# Fitting a nanobody to the helices and N-terminal arm of HigA

A tryptophan sits among valine, leucine and isoleucine side chains on the helical surface of the target, a bacterial addiction module antidote protein of the HigA family. Ahead of the helices in the chain runs an N-terminal arm carrying arginines and a lysine. The binder is a nanobody, and each mutant is made from and compared with the incumbent, the best design so far. All structures and binding outcomes described here come from computation, and none has been measured.

Target sequence: MTVIIRKRRPTAPGEILIESILRPRGISISRFAEAVGCSRKHMSDIVNGKVRVEGNMAARIGKVLGTSAQVWINLQAAVDGFEAERAMRRWKPRMTFPPMDQAA

Starting nanobody: QVQLVESGGGLVQAGGSLRLSCAASGSSGFLILAGWYRQAPGKQRELVATILLGVFTNYADSVKGRFTISRDNAKNTVYLQMNSLKPEDTAVYYCRHLYNGRLEDIDYWGQGTQVTVSS

Computed backbone of the complex, before any changes:
């Protein structure tokens, strides 16, 4: 069996939330915001990628949807890593401490 | 980093059942989505069933009530139980895994397993 690999930008937690869960299930942003205990504006900012899903919110989303908090934390961490690498692509360290162990 | 191996396809009479398996070997991070897609000759690949974040299932209308997607986390294997099969279900079935990798999403596809449903 041959595996075909495609790589792309990390999927943001807000994108999964609105496009794969809320909209298909007919759950409005306002109603979901009420369920997790935040303003509609804050939830709107999350689903539009303007605000990060932090640990406290990840736990609330997890409890409301029946997932672990870690699911949402992992999704956000991938976005954070991607953005940090992009932001720092021209930054050069003043010195480095490379790995000492090069065992295969 | 991950190889997907489908199994369980074959020839079956209409009204019969098959159980497809997709075993993943290796590791590539956090599994966002797993699922099954199918492609009949001369047609575009279409979604059959997905499981998102290990809990949220989604099915194409044409298979609802007949097919069930499930996952065994311990075996790193995704299943598609196909009941009440129809000739229209004849296709190559592909397993898909979407991982949240370290710095990017990584989308893996299996090579496919043939399902043929005869009248």
């Amino acid at each position: 069996m041959t595996v075909i690999i495609r790589k792309r930008r990390p999927t943001a937690p807000g994108e999964i939330l609105i496009e794969s869960i809320l909209r298909p299930r007919g759950i409005s942003i306002s109603r979901f915001a009420e369920a997790v205990g935040c303003s509609r504006k804050h939830m709107s900012d999350i689903v539009n990628g303007k605000v990060r899903v932090e640990g406290n919110m990840a736990a609330r989303i997890g409890k409301v949807l029946g997932t672990s908090a870690q699911v949402w934390i992992n999704l956000q961490a991938a976005v954070d890593g991607f953005e940090a690498e992009r932001a720092m692509r021209r930054w050069k360290p003043r010195m480095t401490f490379p790995p000492m162990d090069q065992a295969a | 980093q991950v190889q997907l191996v489908e199994s369980g396809g074959g020839l079956v009479q209409a009204g019969g059942s098959l159980r497809l398996s997709c075993a993943a070997s290796g590791s590539s991070g956090f599994l966002i989505l797993a699922g099954w897609y199918r492609q009949a000759p001369g047609k575009q690949r279409e979604l059959v069933a997905t499981i998102l974040l290990g809990v949220f299932t989604n099915y194409a209308d044409s298979v609802k009530g007949r097919f069930t997607i499930s996952r065994d986390n311990a075996k790193n294997t995704v299943y598609l139980q196909m009941n009440s099969l129809k000739p229209e279900d004849t296709a190559v079935y592909y397993c898909r895994h979407l991982y949240n990798g370290r710095l990017e999403d990584i989308d893996y596809w299996g090579q496919g397993t043939q399902v043929t449903v005869s009248s």

Residues are numbered sequentially along each chain, without an antibody numbering scheme, and every substitution is in the binder. At the start, the binder's CDR1 and CDR2 loops rest mainly on the target's helices, while Asp105 in CDR3 meets the target's loop at Pro10 and Thr11.

## The nonpolar contacts of CDR1 and CDR2

The first mutant changes Val55 to Ile and Phe56 to Asn in CDR2, along with Leu103 to Gly and Glu104 to Gly in CDR3. It is predicted to bind far worse than the starting design. No reliable placement on the target emerges, so only the old contacts offer clues. Phe56 lies against the target's Ile21, Leu65 and Thr67, whereas the other three residues merely graze the surface. A polar asparagine plausibly suits that greasy patch poorly, though two new glycines could also loosen CDR3.

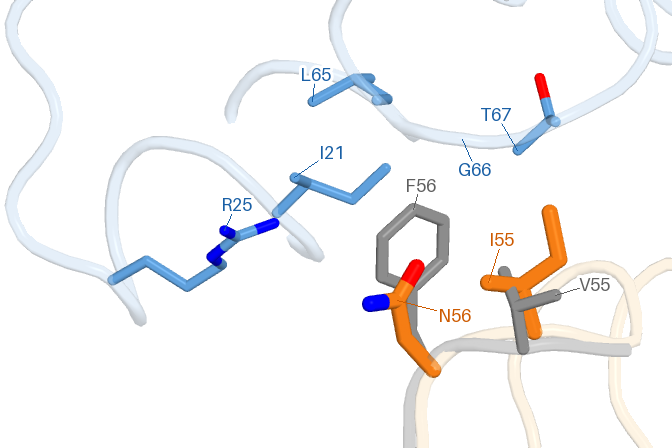
Phe56 to Asn and Val55 to Ile, laid onto the earlier pose near target Ile21, Leu65 and Thr67, with old side chains gray, new ones orange and target residues blue. Here and below, any dashes link polar atoms that lie close in one sampled model; the text counts only contacts that most of the models share.

Next, Phe30 to Tyr in CDR1 is paired with Leu98 to Arg in CDR3, and the pair comes out behind in the prediction. Tyr30 keeps the phenylalanine's contacts with target Val71 and Asn74 and adds Leu75. Leu98 has no steady partner, while Arg98 hydrogen-bonds to target Thr11 but also presses against target Lys7. Repulsion between those two positive charges may outweigh the added contacts.

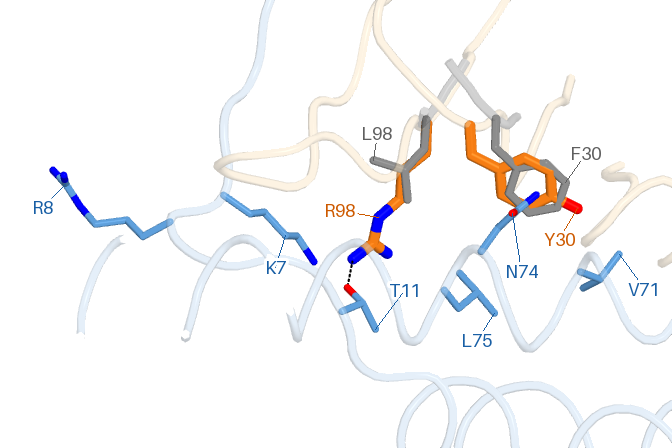
Phe30 to Tyr and Leu98 to Arg, with target Lys7, Thr11, Val71, Asn74 and Leu75.

A broader mutant combines Phe30 to Tyr, Ile32 to Tyr, Leu53 to Val and Leu98 to Gln. Together they are predicted to impair binding severely, and the complex cannot be modelled with confidence. In the starting design, which remains the incumbent, Ile32 in CDR1 touches target Ile16, and Leu53 in CDR2 touches target Val71 and Trp72. Enlarging one while shortening the other may spoil the fit, but the four effects cannot be separated.

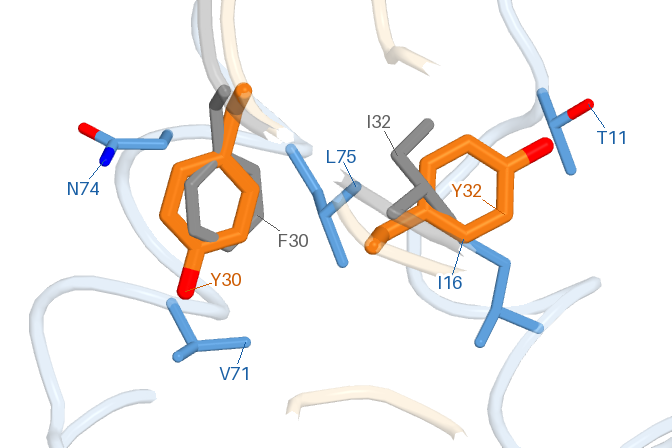
Phe30 to Tyr and Ile32 to Tyr beside target Ile16, Val71, Asn74 and Leu75.

## CDR3 along the basic arm

With Phe56 to Leu and Asp105 to Ser, the nanobody is predicted to bind better, and this mutant becomes the incumbent. Leu56 retains the contacts with target Ile21, Leu65 and Thr67. Ser105, like the aspartate, touches target Pro10 and hydrogen-bonds to Thr11, but it trades a bond to the Thr11 backbone for backbone-to-backbone bonds with target Lys7 and Arg9.

The whole binder shifts. Its Leu4, Leu47 and Leu52 gain contacts with target Thr2, Pro24 and Trp72, respectively, while its Phe30 leaves target Val71 and Asn74 and its Leu53 leaves Trp72. The small serine may let CDR3 lie closer along the arm, although either substitution could drive the gain.

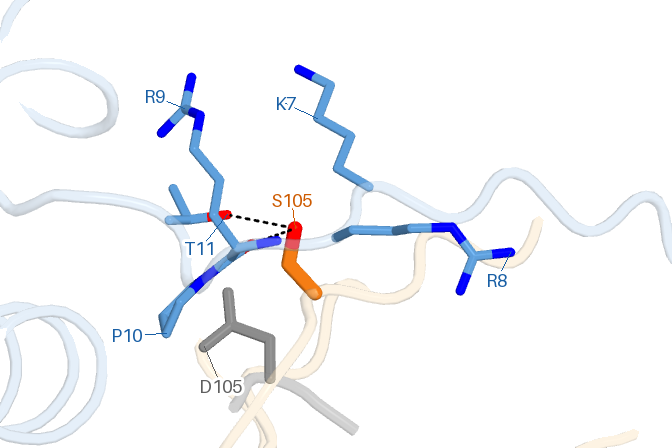
Asp105 to Ser beside the target stretch from Lys7 to Thr11.

Changing Thr57 to Ile in CDR2 and Glu104 to Gly is predicted to impair binding, so neither is kept. In the incumbent, Thr57 makes a backbone hydrogen bond to target Arg25, and Glu104 now forms a salt bridge with target Arg6. Ile57 has no steady contact and Gly104 only brushes the arm. The bond from binder Ser105 to target Thr11 also disappears. Lost polar contacts at either site could explain the decline.

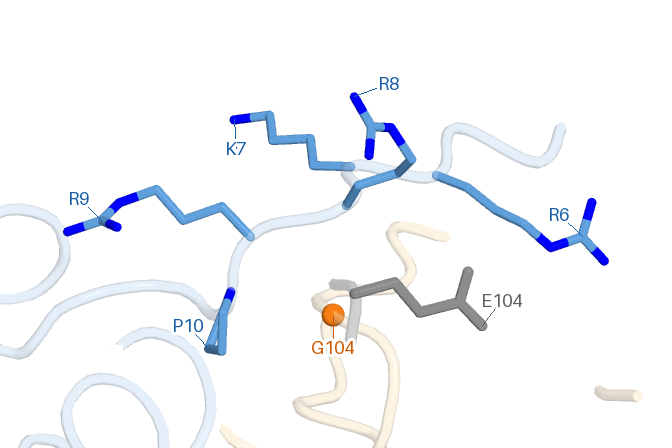
Glu104 to Gly, with target residues Arg6 through Pro10.

Four substitutions then arrive together: Leu53 to Trp, Thr57 to Glu, Asn100 to Gln and Glu104 to Asp. The mutant comes out ahead in the prediction and takes over as incumbent. Trp53 extends the leucine's contacts with target Val71 and Leu75 to Thr67 and Trp72. Glu57 preserves the backbone bond to target Arg25, and Asp104 keeps the salt bridge while also nestling against target Arg6. In CDR3, Gln100 gives up target Pro10 and Thr11 for Ala78. Broader nonpolar coverage and a snugger charge pair are reasonable explanations, but no substitution earns the credit alone.

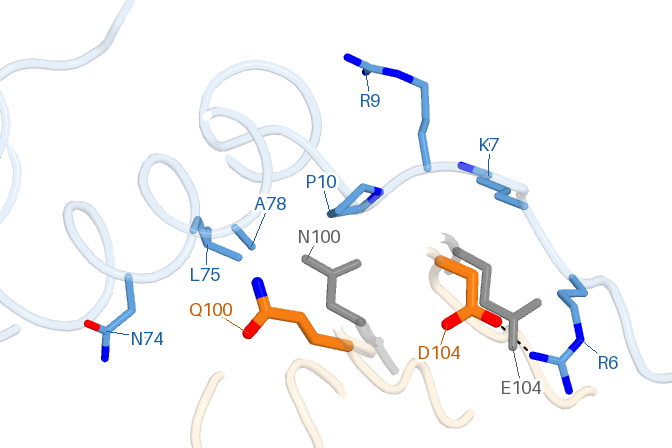
Glu104 to Asp and Asn100 to Gln, with target Arg6, Pro10, Leu75 and Ala78.

Leu103 to Gly with Asp104 to Glu leaves predicted binding essentially unchanged, and the incumbent stays. Where Leu103 only skims the target, Gly103 makes a backbone-to-backbone bond with target Arg9. Glu104 bridges to target Arg8 as well as Arg6. Extra contacts need not bring a net gain, perhaps because more flexible residues cost more to hold in place.

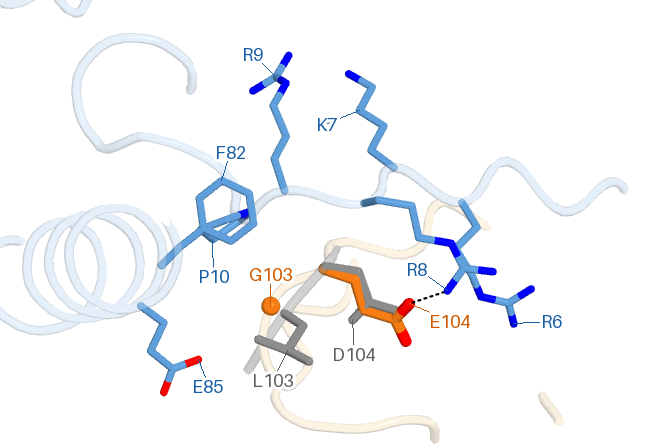
Asp104 to Glu and Leu103 to Gly near target Arg6, Arg8, Arg9 and Phe82.

## The helical face and the tip of the arm

The mutant carrying Ile32 to Tyr and, in CDR3, Tyr108 to Phe falls far behind in the prediction. It yields no trustworthy pose. In the incumbent, Ile32 fits against target Ile16 and Leu75, and Tyr108 rests on target Thr2 and Ile4. Phenylalanine removes only a hydroxyl, so crowding at position 32 seems the likelier cause. That agrees with the earlier Tyr32 mutant, though neither isolates it.

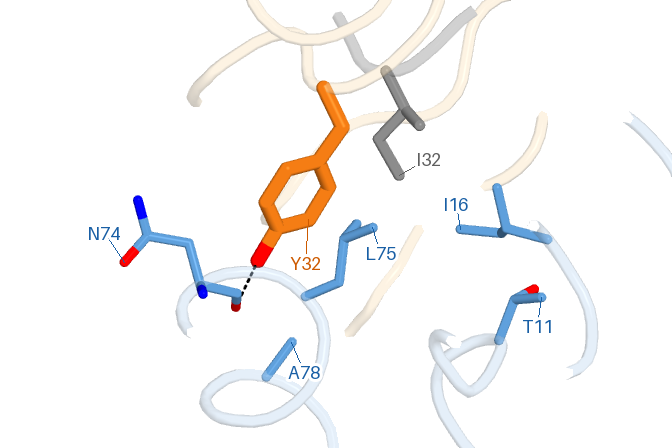
Ile32 to Tyr among target Thr11, Ile16 and Leu75.

In CDR2, Leu56 to Asn together with Asn58 to His is predicted to bind much worse. Asn56 still touches target Thr67, as the leucine does in this incumbent. His58 replaces a hydrogen bond to target Arg25 with simple packing, and binder Trp53 loses target Trp72. These modest changes do not fully explain so large a drop. One possibility is the cost of stripping water from Asn56 beside a mostly nonpolar surface.

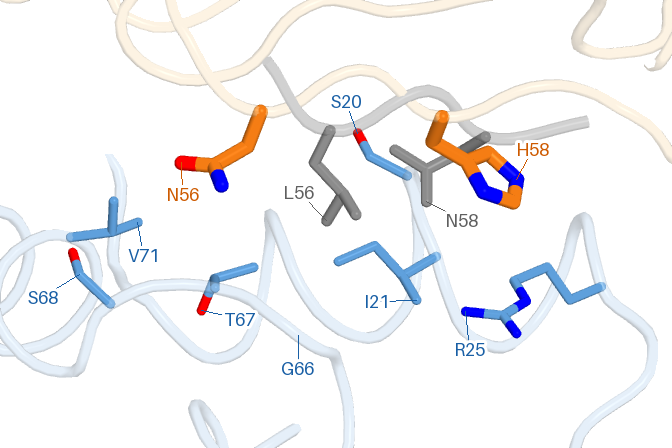
Leu56 to Asn and Asn58 to His, with target Ile21, Arg25 and Thr67.

Another mutant brings Leu33 to Ile, Leu98 to Ile, Asp104 to Tyr and Tyr108 to Arg. The set is predicted to impair binding greatly and gives no dependable complex. The two leucines, in CDR1 and CDR3, hardly reach the target in the incumbent. Tyr104, however, cannot form the aspartate's salt bridge with target Arg6, and Arg108 puts a charge where a ring covers target Thr2 and Ile4. Both make CDR3 more positive, probably a poor match for the basic arm.

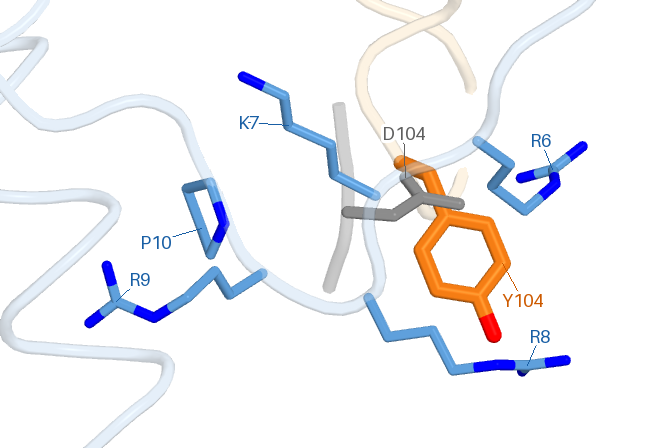
Asp104 to Tyr, laid onto the earlier pose beside target Arg6 through Pro10.

Pairing Asn58 to Tyr with Tyr108 to Arg also comes out far behind in the prediction, leaving the incumbent in place. Again the pose is too uncertain to read. The substitutions put at risk the hydrogen bond to target Arg25 and the packing on target Thr2 and Ile4. Arg108 is common to this mutant and the previous one, which makes it a suspect, but the bulky Tyr58 may contribute.

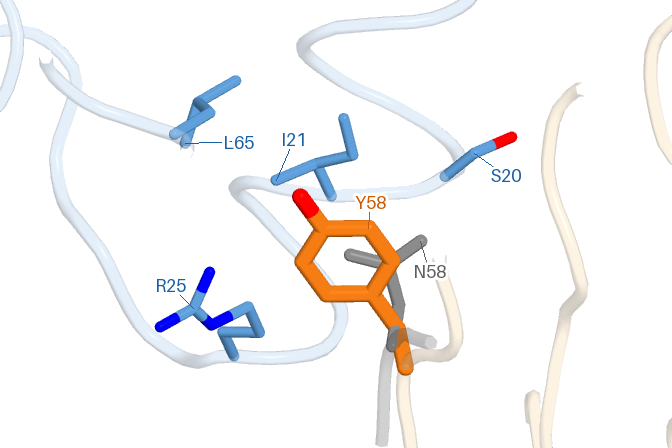
Asn58 to Tyr near target Ser20, Ile21, Arg25 and Leu65.

## The target's Trp72 patch and Pro10 loop

Trp53 to Phe, combined with the reversion of Gln100 to Asn, is predicted to improve binding, and both are carried forward. Phe53 gives up target Thr67 but still covers Val71, Trp72 and Leu75. Asn100 leaves target Ala78 and returns to Pro10 and Thr11, hydrogen-bonding to both the backbone and side chain of Thr11. The smaller ring appears sufficient for the patch, and the shorter amide seems well placed for the loop, though their shares of the gain are unknown.

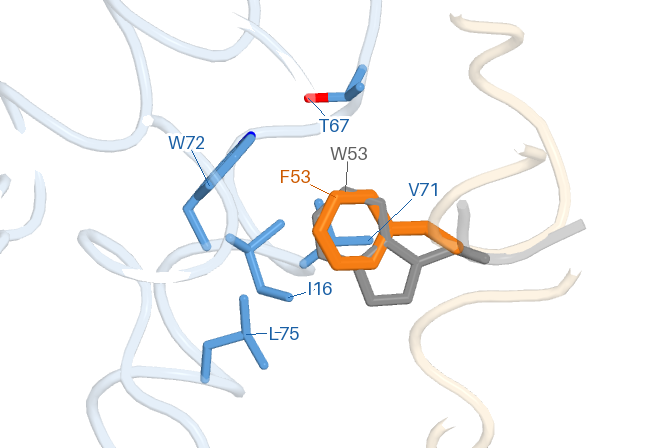
Trp53 to Phe, with target Thr67, Val71, Trp72 and Leu75.

Asp104 to Gly, made alone, is predicted to bind worse than this new incumbent. The salt bridge and packing with target Arg6 vanish, leaving only glancing contact with the arm. Binder Ser105 also loses its bond to target Thr11, although binder Ile32 gains a contact there. Here the effect belongs to one position, and it suggests that the acidic side chain both pairs with the arginine and steadies its neighbor.

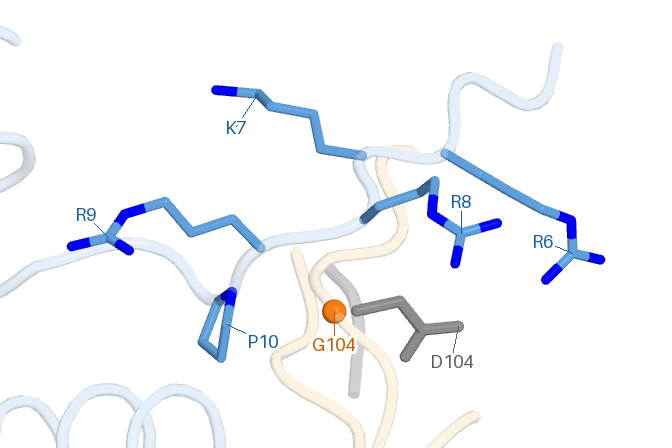
Asp104 to Gly alongside target Arg6, Lys7, Arg8, Arg9 and Pro10.

## Around the target's Arg25 and Arg6

When Ile32 to His accompanies Asn58 to Met, the mutant comes out far behind in the prediction. His32 keeps target Leu75 but loses Ile16, and Met58 exchanges the hydrogen bond to target Arg25 for contact with Ile21. Elsewhere, binder Leu52 lifts off target Ser20 and Ile21, and binder Lys64 approaches the like-charged Arg25. A polar ring at position 32 or a long side chain at 58 may unseat the binder from the helices.

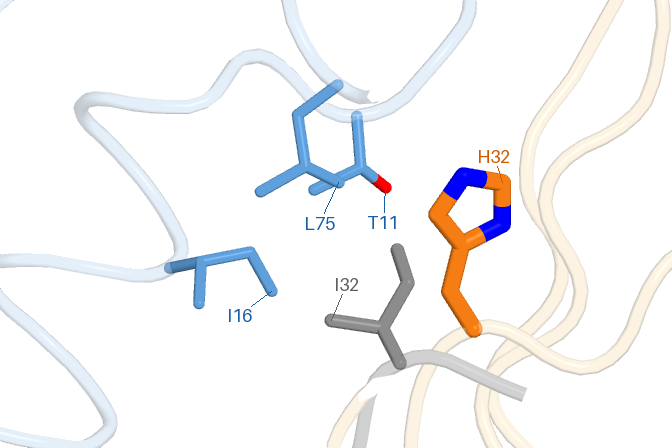
Ile32 to His, with target Thr11, Ile16 and Leu75.

The single substitution Asn58 to Val is predicted to improve binding and gives a new incumbent. Valine forgoes the hydrogen bond to target Arg25 and instead lies against both Arg25 and Ile21, while binder Leu52 loses target Ile16. Arginine has a nonpolar stem beneath its charged tip, so a compact hydrophobic residue plausibly suits this spot. His, Tyr and Met may be too large, but each comes with a second substitution that clouds the comparison.

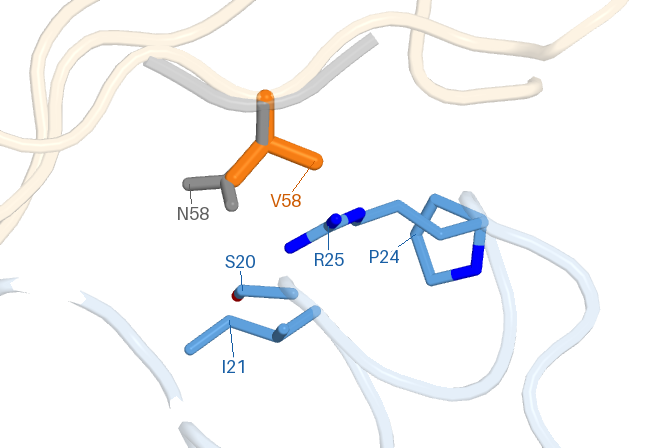
Asn58 to Val beside target Ser20, Ile21, Pro24 and Arg25.

On the Val58 background, Asp104 to Gly is again predicted to impair binding and is not kept. Contact with target Arg6 is lost as before. Binder Asn100 and Ser105 each lose a hydrogen bond to target Thr11, and binder Gln1 leaves target Ile4. The repeat supports the inference that the charge pair helps hold CDR3 along the arm.

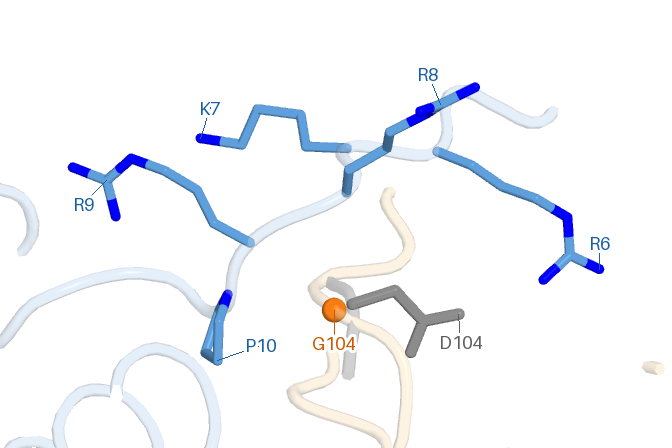
Asp104 to Gly and the target segment from Arg6 to Pro10.

## The whole interface

The best design is the Val58 incumbent, which has a confidently modelled interface and is predicted to bind far better than the start. It carries Leu53 to Phe, Phe56 to Leu, Thr57 to Glu, Asn58 to Val, Glu104 to Asp and Asp105 to Ser.

Final nanobody: QVQLVESGGGLVQAGGSLRLSCAASGSSGFLILAGWYRQAPGKQRELVATILFGVLEVYADSVKGRFTISRDNAKNTVYLQMNSLKPEDTAVYYCRHLYNGRLDSIDYWGQGTQVTVSS

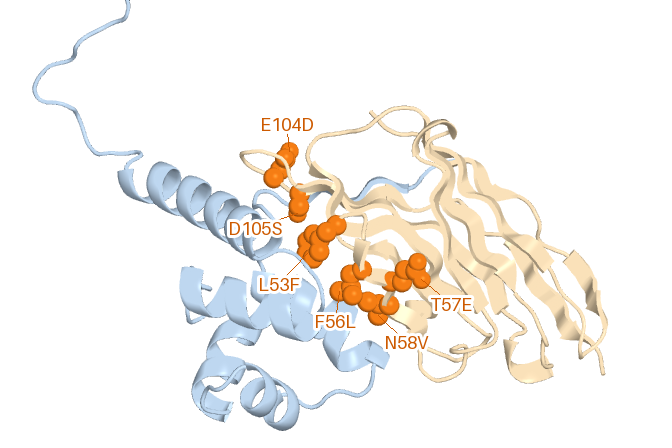
The whole final complex, with the target pale blue, the binder pale orange and side chains that differ from the start as orange spheres.

On the helical face, the predictions favor nonpolar binder side chains of fitting size. These are isoleucine at 32 against target Ile16 and Leu75, an aromatic ring at 53 against Val71, Trp72 and Leu75, leucines at 52 and 56 around Ile21, and valine at 58 against Ile21 and Arg25.

Along the arm, they favor an acidic residue at binder position 104 for target Arg6, with small polar residues at 100 and 105 for target Thr11. The backbones of binder Ser105, Asp107 and Trp109 pair with the arm's backbone, while binder Tyr108 covers target Thr2 and Ile4.

The evidence is cleanest for Val58 and for keeping the acid at 104 instead of glycine, since single substitutions test both. Less directly, the predictions favor avoiding rings at binder position 32, asparagine at 56, and arginine at 98 or 108, where it faces an already positive arm.